Q: What is the target, and where does the binder sit?

A: It is a peroxiredoxin from Sphaerotilaceae. A nanobody binds, in the models, across a loop and two helical stretches. All structures and outcomes here are computed predictions, not measurements.

Q: The target sequence is: MKTGPRISLGRRRAAAWTCALPWVLGVRRVQAAPTVIGQSVPWPTIRLLDGRTVVAEQLRGRALVVTFFATDCGYCQRHNQRLDRLARTSGALPLTVLGAALDRDVVPVEAYLARQGYTFPVTMDAAPLRAVLTARRSYPLTCVIDRQGVLREVIPGEMAEDDVMGLAKWATT

The starting nanobody, numbered sequentially rather than by an antibody scheme, is: DVQLVESGGGLVQPGGSLRLSCAASESTIKNYIWAWYRQGPGEQRELVAVIFPSGKELYADSVKGRFTISRDNAKNMVYLLMSNLRPEDTAVYYCNRDENGPWGQGTQVTVSS

The two are predicted to dock like this:
């Protein structure tokens, strides 16, 4: 996973070039820059752990609250409990809470979700979401997209209950 | 399984007032965000007012300063006090806590010029 070229040009032509390194393993993918606050989010197609696929069309007219978390993160656990309360109590509004698990393996995430009982959907597709939402790598991290698909907030760290509940304002505009 | 009954609508002159009521069948009304929506003739349903579990209120710009949402947790009631009514406020008004339903039948408000 690297990209530093070593194309060896070989600044030296001596010696055998026996390191046929496979770092041409892939065309380097050009990553889109994360969306700037105030701009429209190019929403990627993602798959939920329950098997559903979410495409941009399904999100029109809805505010989205995306929580990036890891299962071994205690701050994430408290924060996600508050987001679950938001999800359970905000049915009157066009608001969706979506969890994006940063863990590499799905099995621990499924076990974690079974213990936590969150009602919001979760995806393992955190990487494509992060690619369009934020350059931040910390967690918990909350991103809010308004009903017009515009990125409005990128909030690092655990949020207090009132601040989490206040995110519902984005479903009212 | 929540049953919702809206009432208090009627015919009123511009500048008049009405108080809408929403009776919910569940006993934990304070735990949810509640909203009033309205739908005018040939229009889509639009959000009017919101009350949070904390008691915080939010309003559509078109009704700010004229409408007040409130609730009575002991009676499982949500209210909308409408003041200084205008003809454009004519609509069927609905209360709701789950946009996917169930919805009540609503209550008609008519502001005649």
């Amino acid at each position: 996973m690297k990209t530093g070229p070593r194309i060896s040009l070989g600044r030296r032509r001596a010696a055998a070039w026996t390191c046929a390194l496979p770092w041409v393993l892939g065309v380097r993918r050009v990553q889109a820059a994360p969306t700037v606050i105030g701009q429209s989010v190019p929403w990627p197609t993602i798959r939920l752990l329950d098997g559903r696929t979410v495409v941009a069309e399904q999100l029109r007219g809805r505010a989205l609250v995306v929580t990036f978390f890891a299962t071994d993160c205690g701050y994430c656990q408290r924060h996600n409990q508050r987001l679950d309360r938001l999800a359970r109590t905000s049915g009157a509004l066009p608001l969706t809470v979506l969890g994006a698990a940063l863990d590499r393996d799905v099995v621990p995430v499924e076990a974690y979700l079974a213990r936590q009982g969150y009602t919001f959907p979760v995806t393992m597709d955190a990487a494509p979401l992060r690619a369009v939402l934020t350059a931040r790598r910390s967690y918990p991290l909350t991103c809010v997209i308004d009903r017009q698909g515009v990125l409005r907030e990128v909030i690092p760290g655990e949020m207090a209950e009132d601040d989490v509940m206040g995110l519902a304002k984005w479903a009212t505009t | 399984d929540v049953q919702l009954v809206e009432s208090g609508g009627g015919l009123v002159q511009p500048g008049g007032s009405l108080r809408l009521s929403c009776a919910a069948s569940e006993s934990t009304i304070k735990n949810y965000i509640w909203a009033w929506y309205r739908q005018g003739p040939g229009e889509q349903r639009e959000l009017v007012a919101v009350i949070f579990p904390s008691g915080k209120e939010l309003y559509a710009d078109s009704v700010k300063g004229r409408f007040t949402i409130s609730r009575d947790n002991a009676k499982n009631m949500v209210y909308l006090l409408m003041s200084n009514l205008r003809p454009e406020d004519t609509a069927v008004y609905y209360c709701n806590r789950d946009e996917n339903g169930p919805w009540g039948q609503g209550t008609q408000v008519t502001v005649s010029s």

Which target residues form the site?

A: Leu86, Arg88 and Thr89 lead from a helix into the Ser90 to Pro94 loop, near Arg62. The other helical stretch supplies Met165, Gly166, Ala168, Lys169, Ala171 and Thr172. Each mutant alters the template, meaning the best binder so far.

Q: Take leucine in place of Tyr32, glutamate in place of Leu58, lysine in place of Arg97 and glycine in place of Glu99. How does recognition change?

A: Tyr32 grazes target Arg88 and Thr89, and Leu58 rests on Lys169 and Thr172. Arg97 and Glu99 form backbone hydrogen bonds with target Ala92 and Gly91 respectively, and Glu99 makes a salt bridge with Arg62. Predicted recognition suffers greatly, with no reliable pose. No single substitution can be blamed.

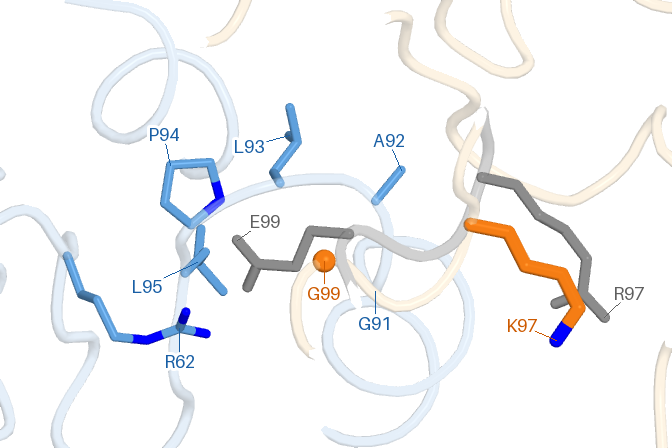
Glycine in place of Glu99 and lysine in place of Arg97 near target Arg62 and Gly91 to Leu95, with old side chains gray, new ones orange and target residues blue. Here and below, any dashes link polar atoms that lie close in one sampled model; a bond that most other predictions lack is treated as absent in the text.

Q: With only aspartate in place of Tyr32, does binding go down?

A: Tyr32 just brushes target Arg88 and Thr89, yet predicted binding drops sharply and the pose becomes uncertain. The ring may support the binder's CDR1 loop in a way a small, charged group cannot.

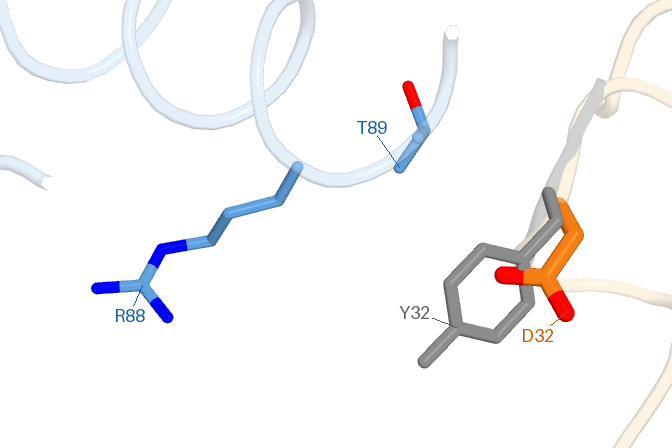
Aspartate in place of Tyr32, overlaid on the template's pose, beside target Arg88 and Thr89.

Q: How does phenylalanine in place of Leu58 compare with the template?

A: Leu58, in CDR2, lies against target Lys169 and Thr172. Predicted affinity closely matches the template's, so the template stays. The ring meets the same residues, apparently supplying equivalent nonpolar contact.

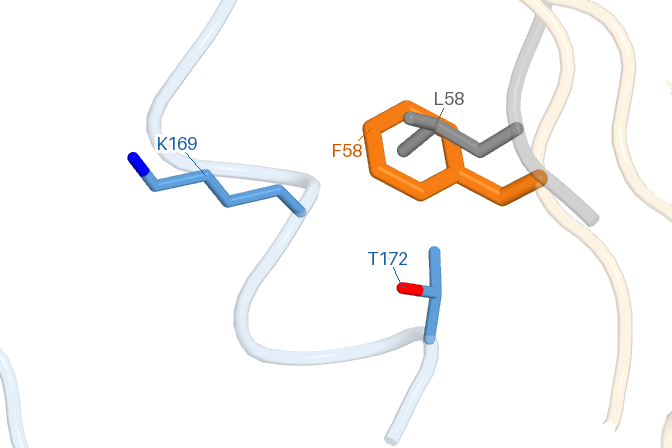
Phenylalanine in place of Leu58, beside target Lys169 and Thr172.

Q: True or false: methionine in place of Leu58, with glutamate in place of Asp98, binds less tightly.

A: Leu58 meets target Lys169 and Thr172, while Asp98 skims Gly91 and Ala92. True, predicted binding is weaker. Met58 keeps both partners and Glu98 leans on target Gly91, so contacts do not explain the decline.

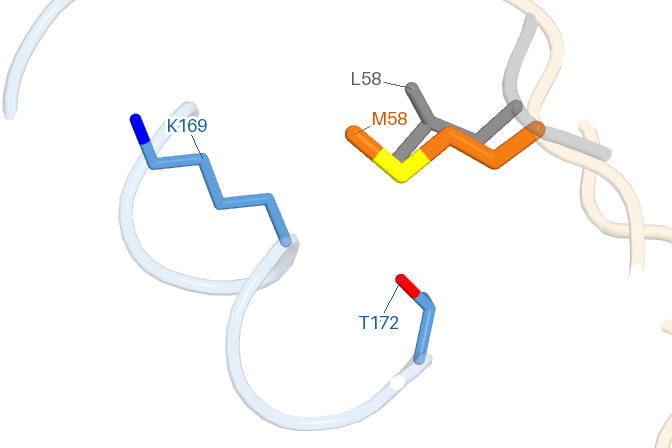
Methionine in place of Leu58, beside target Lys169 and Thr172.

Q: What happens to recognition with arginine in place of Asn31, phenylalanine in place of Trp34, lysine in place of Val50 and glycine in place of Asp98?

A: Val50 presses on target Leu93; the others lightly touch Thr89, Gly91 or Ala92. Predicted recognition is far poorer, with no dependable pose. A charge against target Leu93 could be costly, as could shrinking a tryptophan that normally fills the nanobody's core.

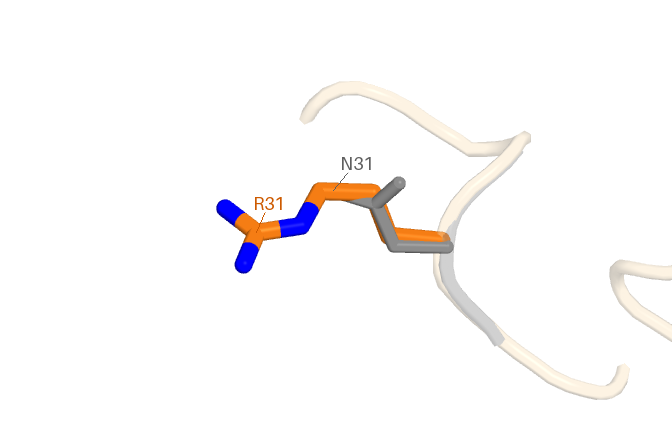
Arginine in place of Asn31, overlaid on the template's pose, with no target residue close enough to draw.

Q: Does isoleucine in place of Leu58 lower binding?

A: Leu58 sits against target Lys169 and Thr172. No, predicted binding rises, and this becomes the template. The partners are unchanged; isoleucine's branching near the backbone may suit the local shape.

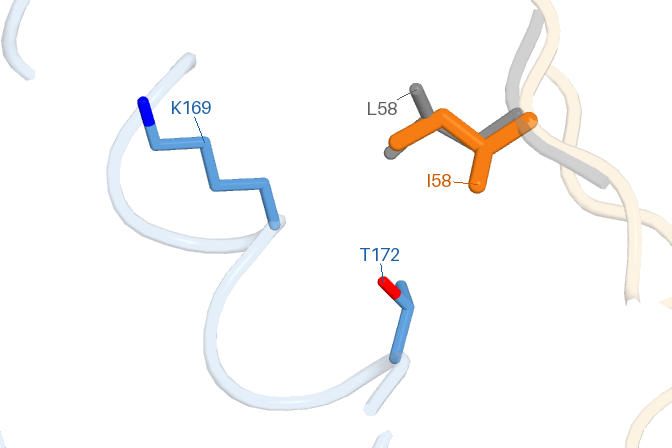
Isoleucine in place of Leu58, beside target Lys169 and Thr172.

Q: How does affinity compare with glutamine in place of both Asn31 and Ile33?

A: Asn31 grazes target Thr89. Ile33 bonds to that residue backbone to backbone and nestles against Thr89, Ser90 and Leu93. Predicted affinity falls far short, and no pose is trustworthy. Putting a polar amide in Ile33's largely nonpolar niche is the likelier cause.

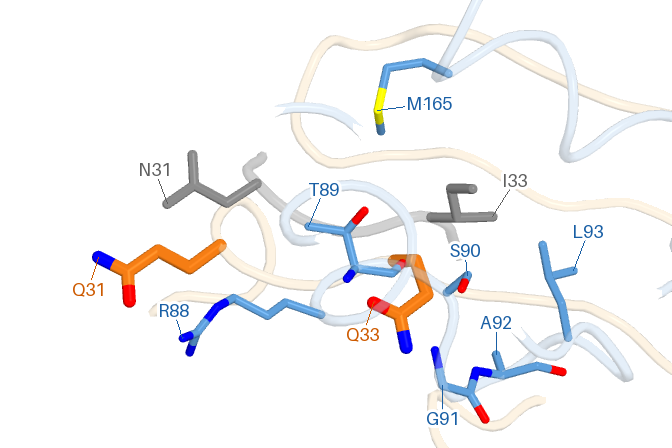
Glutamine in place of Asn31 and Ile33, near target Arg88 to Leu93 and Met165.

Q: True or false: leucine in place of Tyr32, with glutamate in place of Asp98, weakens binding.

A: In this template Tyr32 rests on target Thr89, and Asp98 skims Gly91 and Ala92. True, and the predicted loss is large. Leu32 only brushes target Arg88 and Thr89, while Glu98 stays marginal. Target Met165 trades binder Pro53 for Phe52, and binder Glu99 reaches target Leu93. Losing the ring may matter again, though Glu98 also appeared in an earlier weaker mutant.

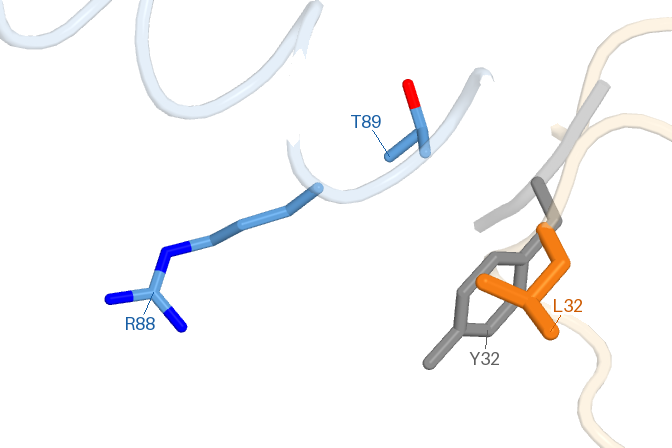
Leucine in place of Tyr32, beside target Arg88 and Thr89.

Q: How do leucine in place of Phe52 and phenylalanine in place of Ile58 affect recognition?

A: Phe52 contacts target Ala168, and Ile58 contacts Lys169 and Thr172. Predicted recognition improves, and both enter the template. Leu52 meets target Met165, while Phe58 covers Gly166, Ala168 and Lys169. Binder Leu47 gains target Ala171, though Tyr32 loosens from Thr89. Since Phe58 alone was neutral, the smaller Leu52 may give its ring room to lie along the helix.

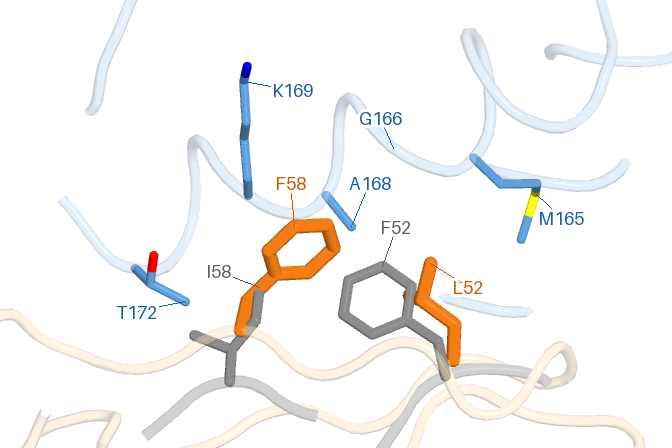
Leucine in place of Phe52 and phenylalanine in place of Ile58, near target Met165, Gly166, Ala168, Lys169 and Thr172.

Q: Does binding go down with tryptophan in place of Asn96?

A: Asn96 has only slight contact with target Ala92. Yes, predicted binding drops steeply, leaving no credible pose. The bulky ring probably crowds the base of the binder's CDR3 loop.

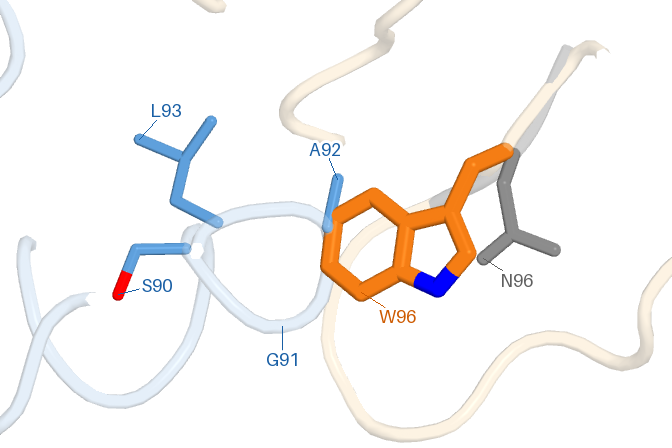
Tryptophan in place of Asn96, overlaid on the template's pose, near target Ser90 to Leu93.

Q: How do leucine in place of Asp98 and proline in place of Glu99 compare with the template?

A: Asp98 skims target Gly91 and Ala92; Glu99 holds the Arg62 salt bridge and Gly91 backbone bond. Predicted affinity is far lower. The pose shifts, putting Leu98 on target Ala92 and Leu93, and Pro99 on Arg88 and Thr89. Binder Ile33 loses its backbone bond and its contacts with target Ser90 and Leu93. Proline lacks an amide hydrogen and restricts the backbone, which may upset the pairing.

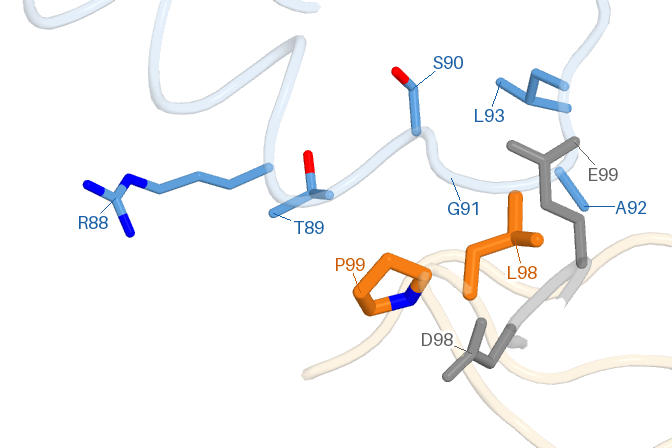
Leucine in place of Asp98 and proline in place of Glu99, with the old binder overlaid on the new pose, near target Arg88 to Leu93.

Q: True or false: asparagine in place of Ser54, with arginine in place of Glu99, binds less tightly.

A: Ser54 has no lasting target contact, while Glu99 engages target Arg62 and Gly91. True, predicted binding is much weaker. Neither new residue holds the target steadily, and binder Phe58 leaves target Ala168. The responsible substitution is unclear.

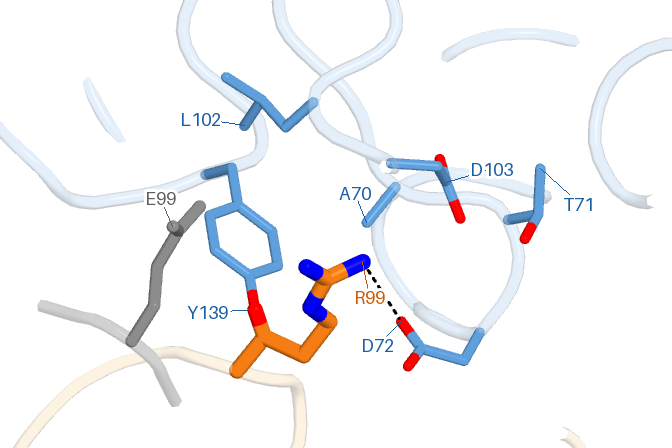
Arginine in place of Glu99, with the old binder overlaid on the new pose, near target Ala70 to Asp72, Leu102, Asp103 and Tyr139.

Q: What about recognition with phenylalanine in place of Ile29, aspartate in place of Asn31, threonine in place of Glu57 and arginine in place of Glu99?

A: Ile29 and Glu57 lack steady contacts, Asn31 grazes target Thr89, and Glu99 engages Arg62 and Gly91. Predicted recognition improves, and all four join the template. Arg99 keeps the backbone bond and stretches over target Ala92, Leu93 and Pro94, despite the like charge of nearby Arg62. The other three add no contacts. Binder Tyr32 regains target Thr89, while Pro53 leaves Met165. Arg99's packing may help, but the previous mutant suggests its value depends on the accompanying substitutions.

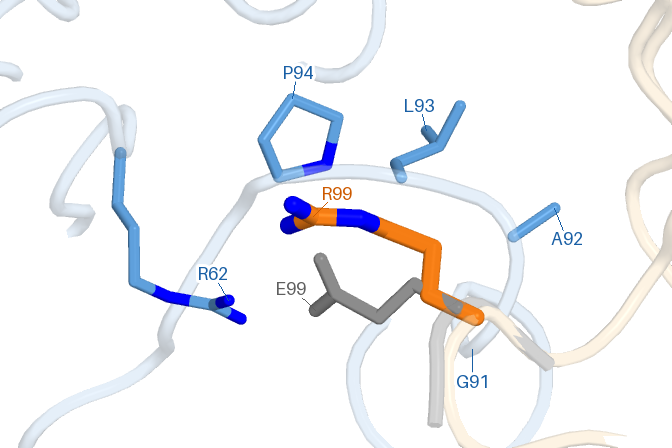
Arginine in place of Glu99, near target Arg62 and Gly91 to Pro94.

Q: Does binding fall with proline in place of Asn96, histidine in place of Arg97, asparagine in place of Asp98 and lysine in place of Arg99?

A: Asn96 and Asp98 brush the target loop, Arg97 and Arg99 bond to its backbone, and Arg99 also covers Ala92 to Pro94. No, predicted binding stays level, and the template stands. These contacts persist, probably because backbone bonds tolerate different side chains and lysine is also long. Binder Tyr32 gains a hydrogen bond to target Gly91's backbone, and Pro53 regains Met165.

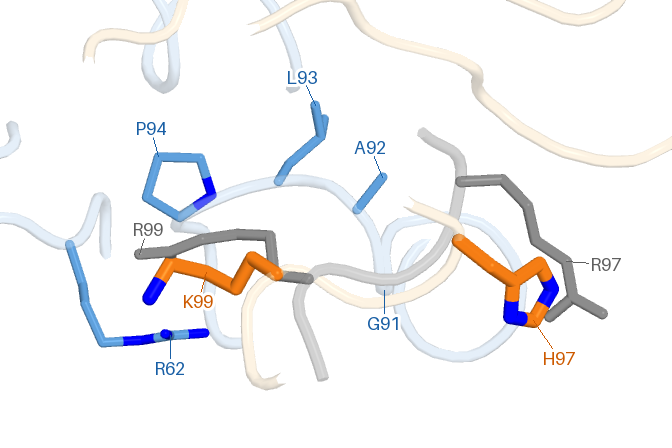
Histidine in place of Arg97 and lysine in place of Arg99, near target Arg62 and Gly91 to Pro94.

Q: How does isoleucine in place of Val50 compare?

A: Val50 contacts target Leu93 and Thr172. Predicted affinity is about equal, so valine stays. Ile50 keeps both partners, while binder Phe58 loses target Ala168; the extra carbon seems to add little.

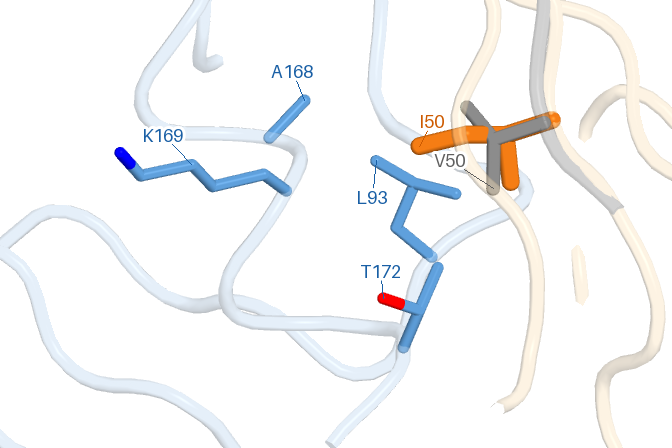
Isoleucine in place of Val50, near target Leu93, Ala168, Lys169 and Thr172.

Q: True or false: serine in place of Asp31, with alanine in place of Ile33, binds less tightly.

A: Asp31 grazes target Thr89; Ile33 bonds to its backbone and fits against Thr89, Ser90, Leu93 and Met165. True, predicted binding is far weaker. Ser31 still grazes, and Ala33 keeps the bond but loses all that packing, the probable cause.

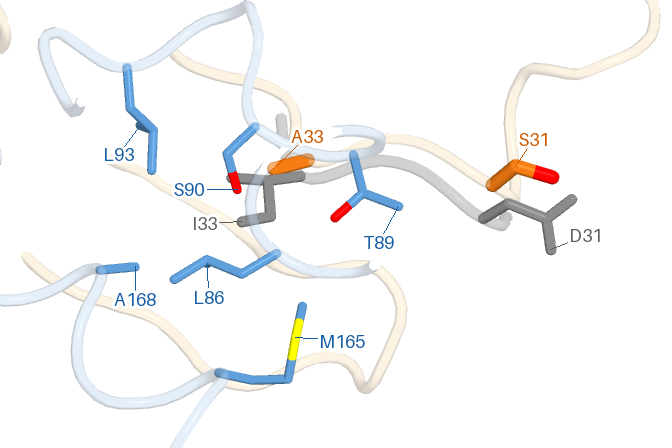
Serine in place of Asp31 and alanine in place of Ile33, near target Leu86, Thr89, Ser90, Leu93, Met165 and Ala168.

Q: Which design is best overall?

A: The one carrying Phe29, Asp31, Leu52, Thr57, Phe58 and Arg99. It is predicted to bind far better than the start, with a confidently modelled interface.

Its sequence is: DVQLVESGGGLVQPGGSLRLSCAASESTFKDYIWAWYRQGPGEQRELVAVILPSGKTFYADSVKGRFTISRDNAKNMVYLLMSNLRPEDTAVYYCNRDRNGPWGQGTQVTVSS

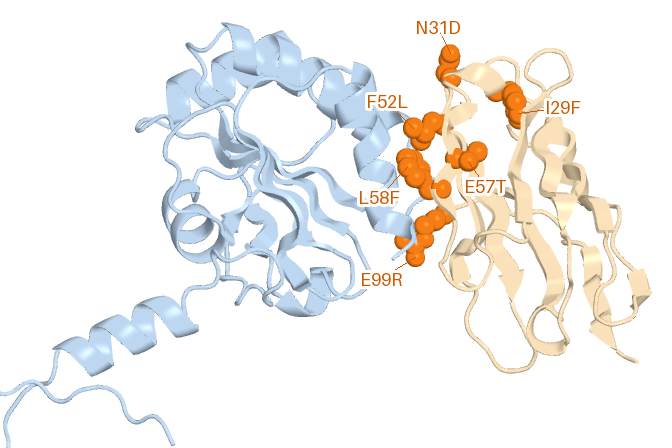
The final complex, with the target pale blue, the binder pale orange and side chains differing from the start as orange spheres.

Q: What does this target want from a binder?

A: The predictions favor hydrogen bonds to the target backbone, from the main chain of binder positions 33, 97 and 99 to Thr89, Ala92 and Gly91, and from Tyr37 to Ala92. Around these, they favor nonpolar packing: Ile33 and valine or isoleucine at 50 against target Leu93, Leu47 against Pro94, Ala171 and Thr172, and Leu52 with Phe58 along the Met165 helix. Position 32 does best as tyrosine. Position 99 can use arginine or lysine in the right setting, so the salt bridge to target Arg62 appears dispensable.

The predictions argue against aspartate at 32 and tryptophan at 96. Less certainly, since these came with other substitutions, they disfavor leucine at 32, small or polar residues at 33, lysine at 50, glutamate at 98 and proline at 99.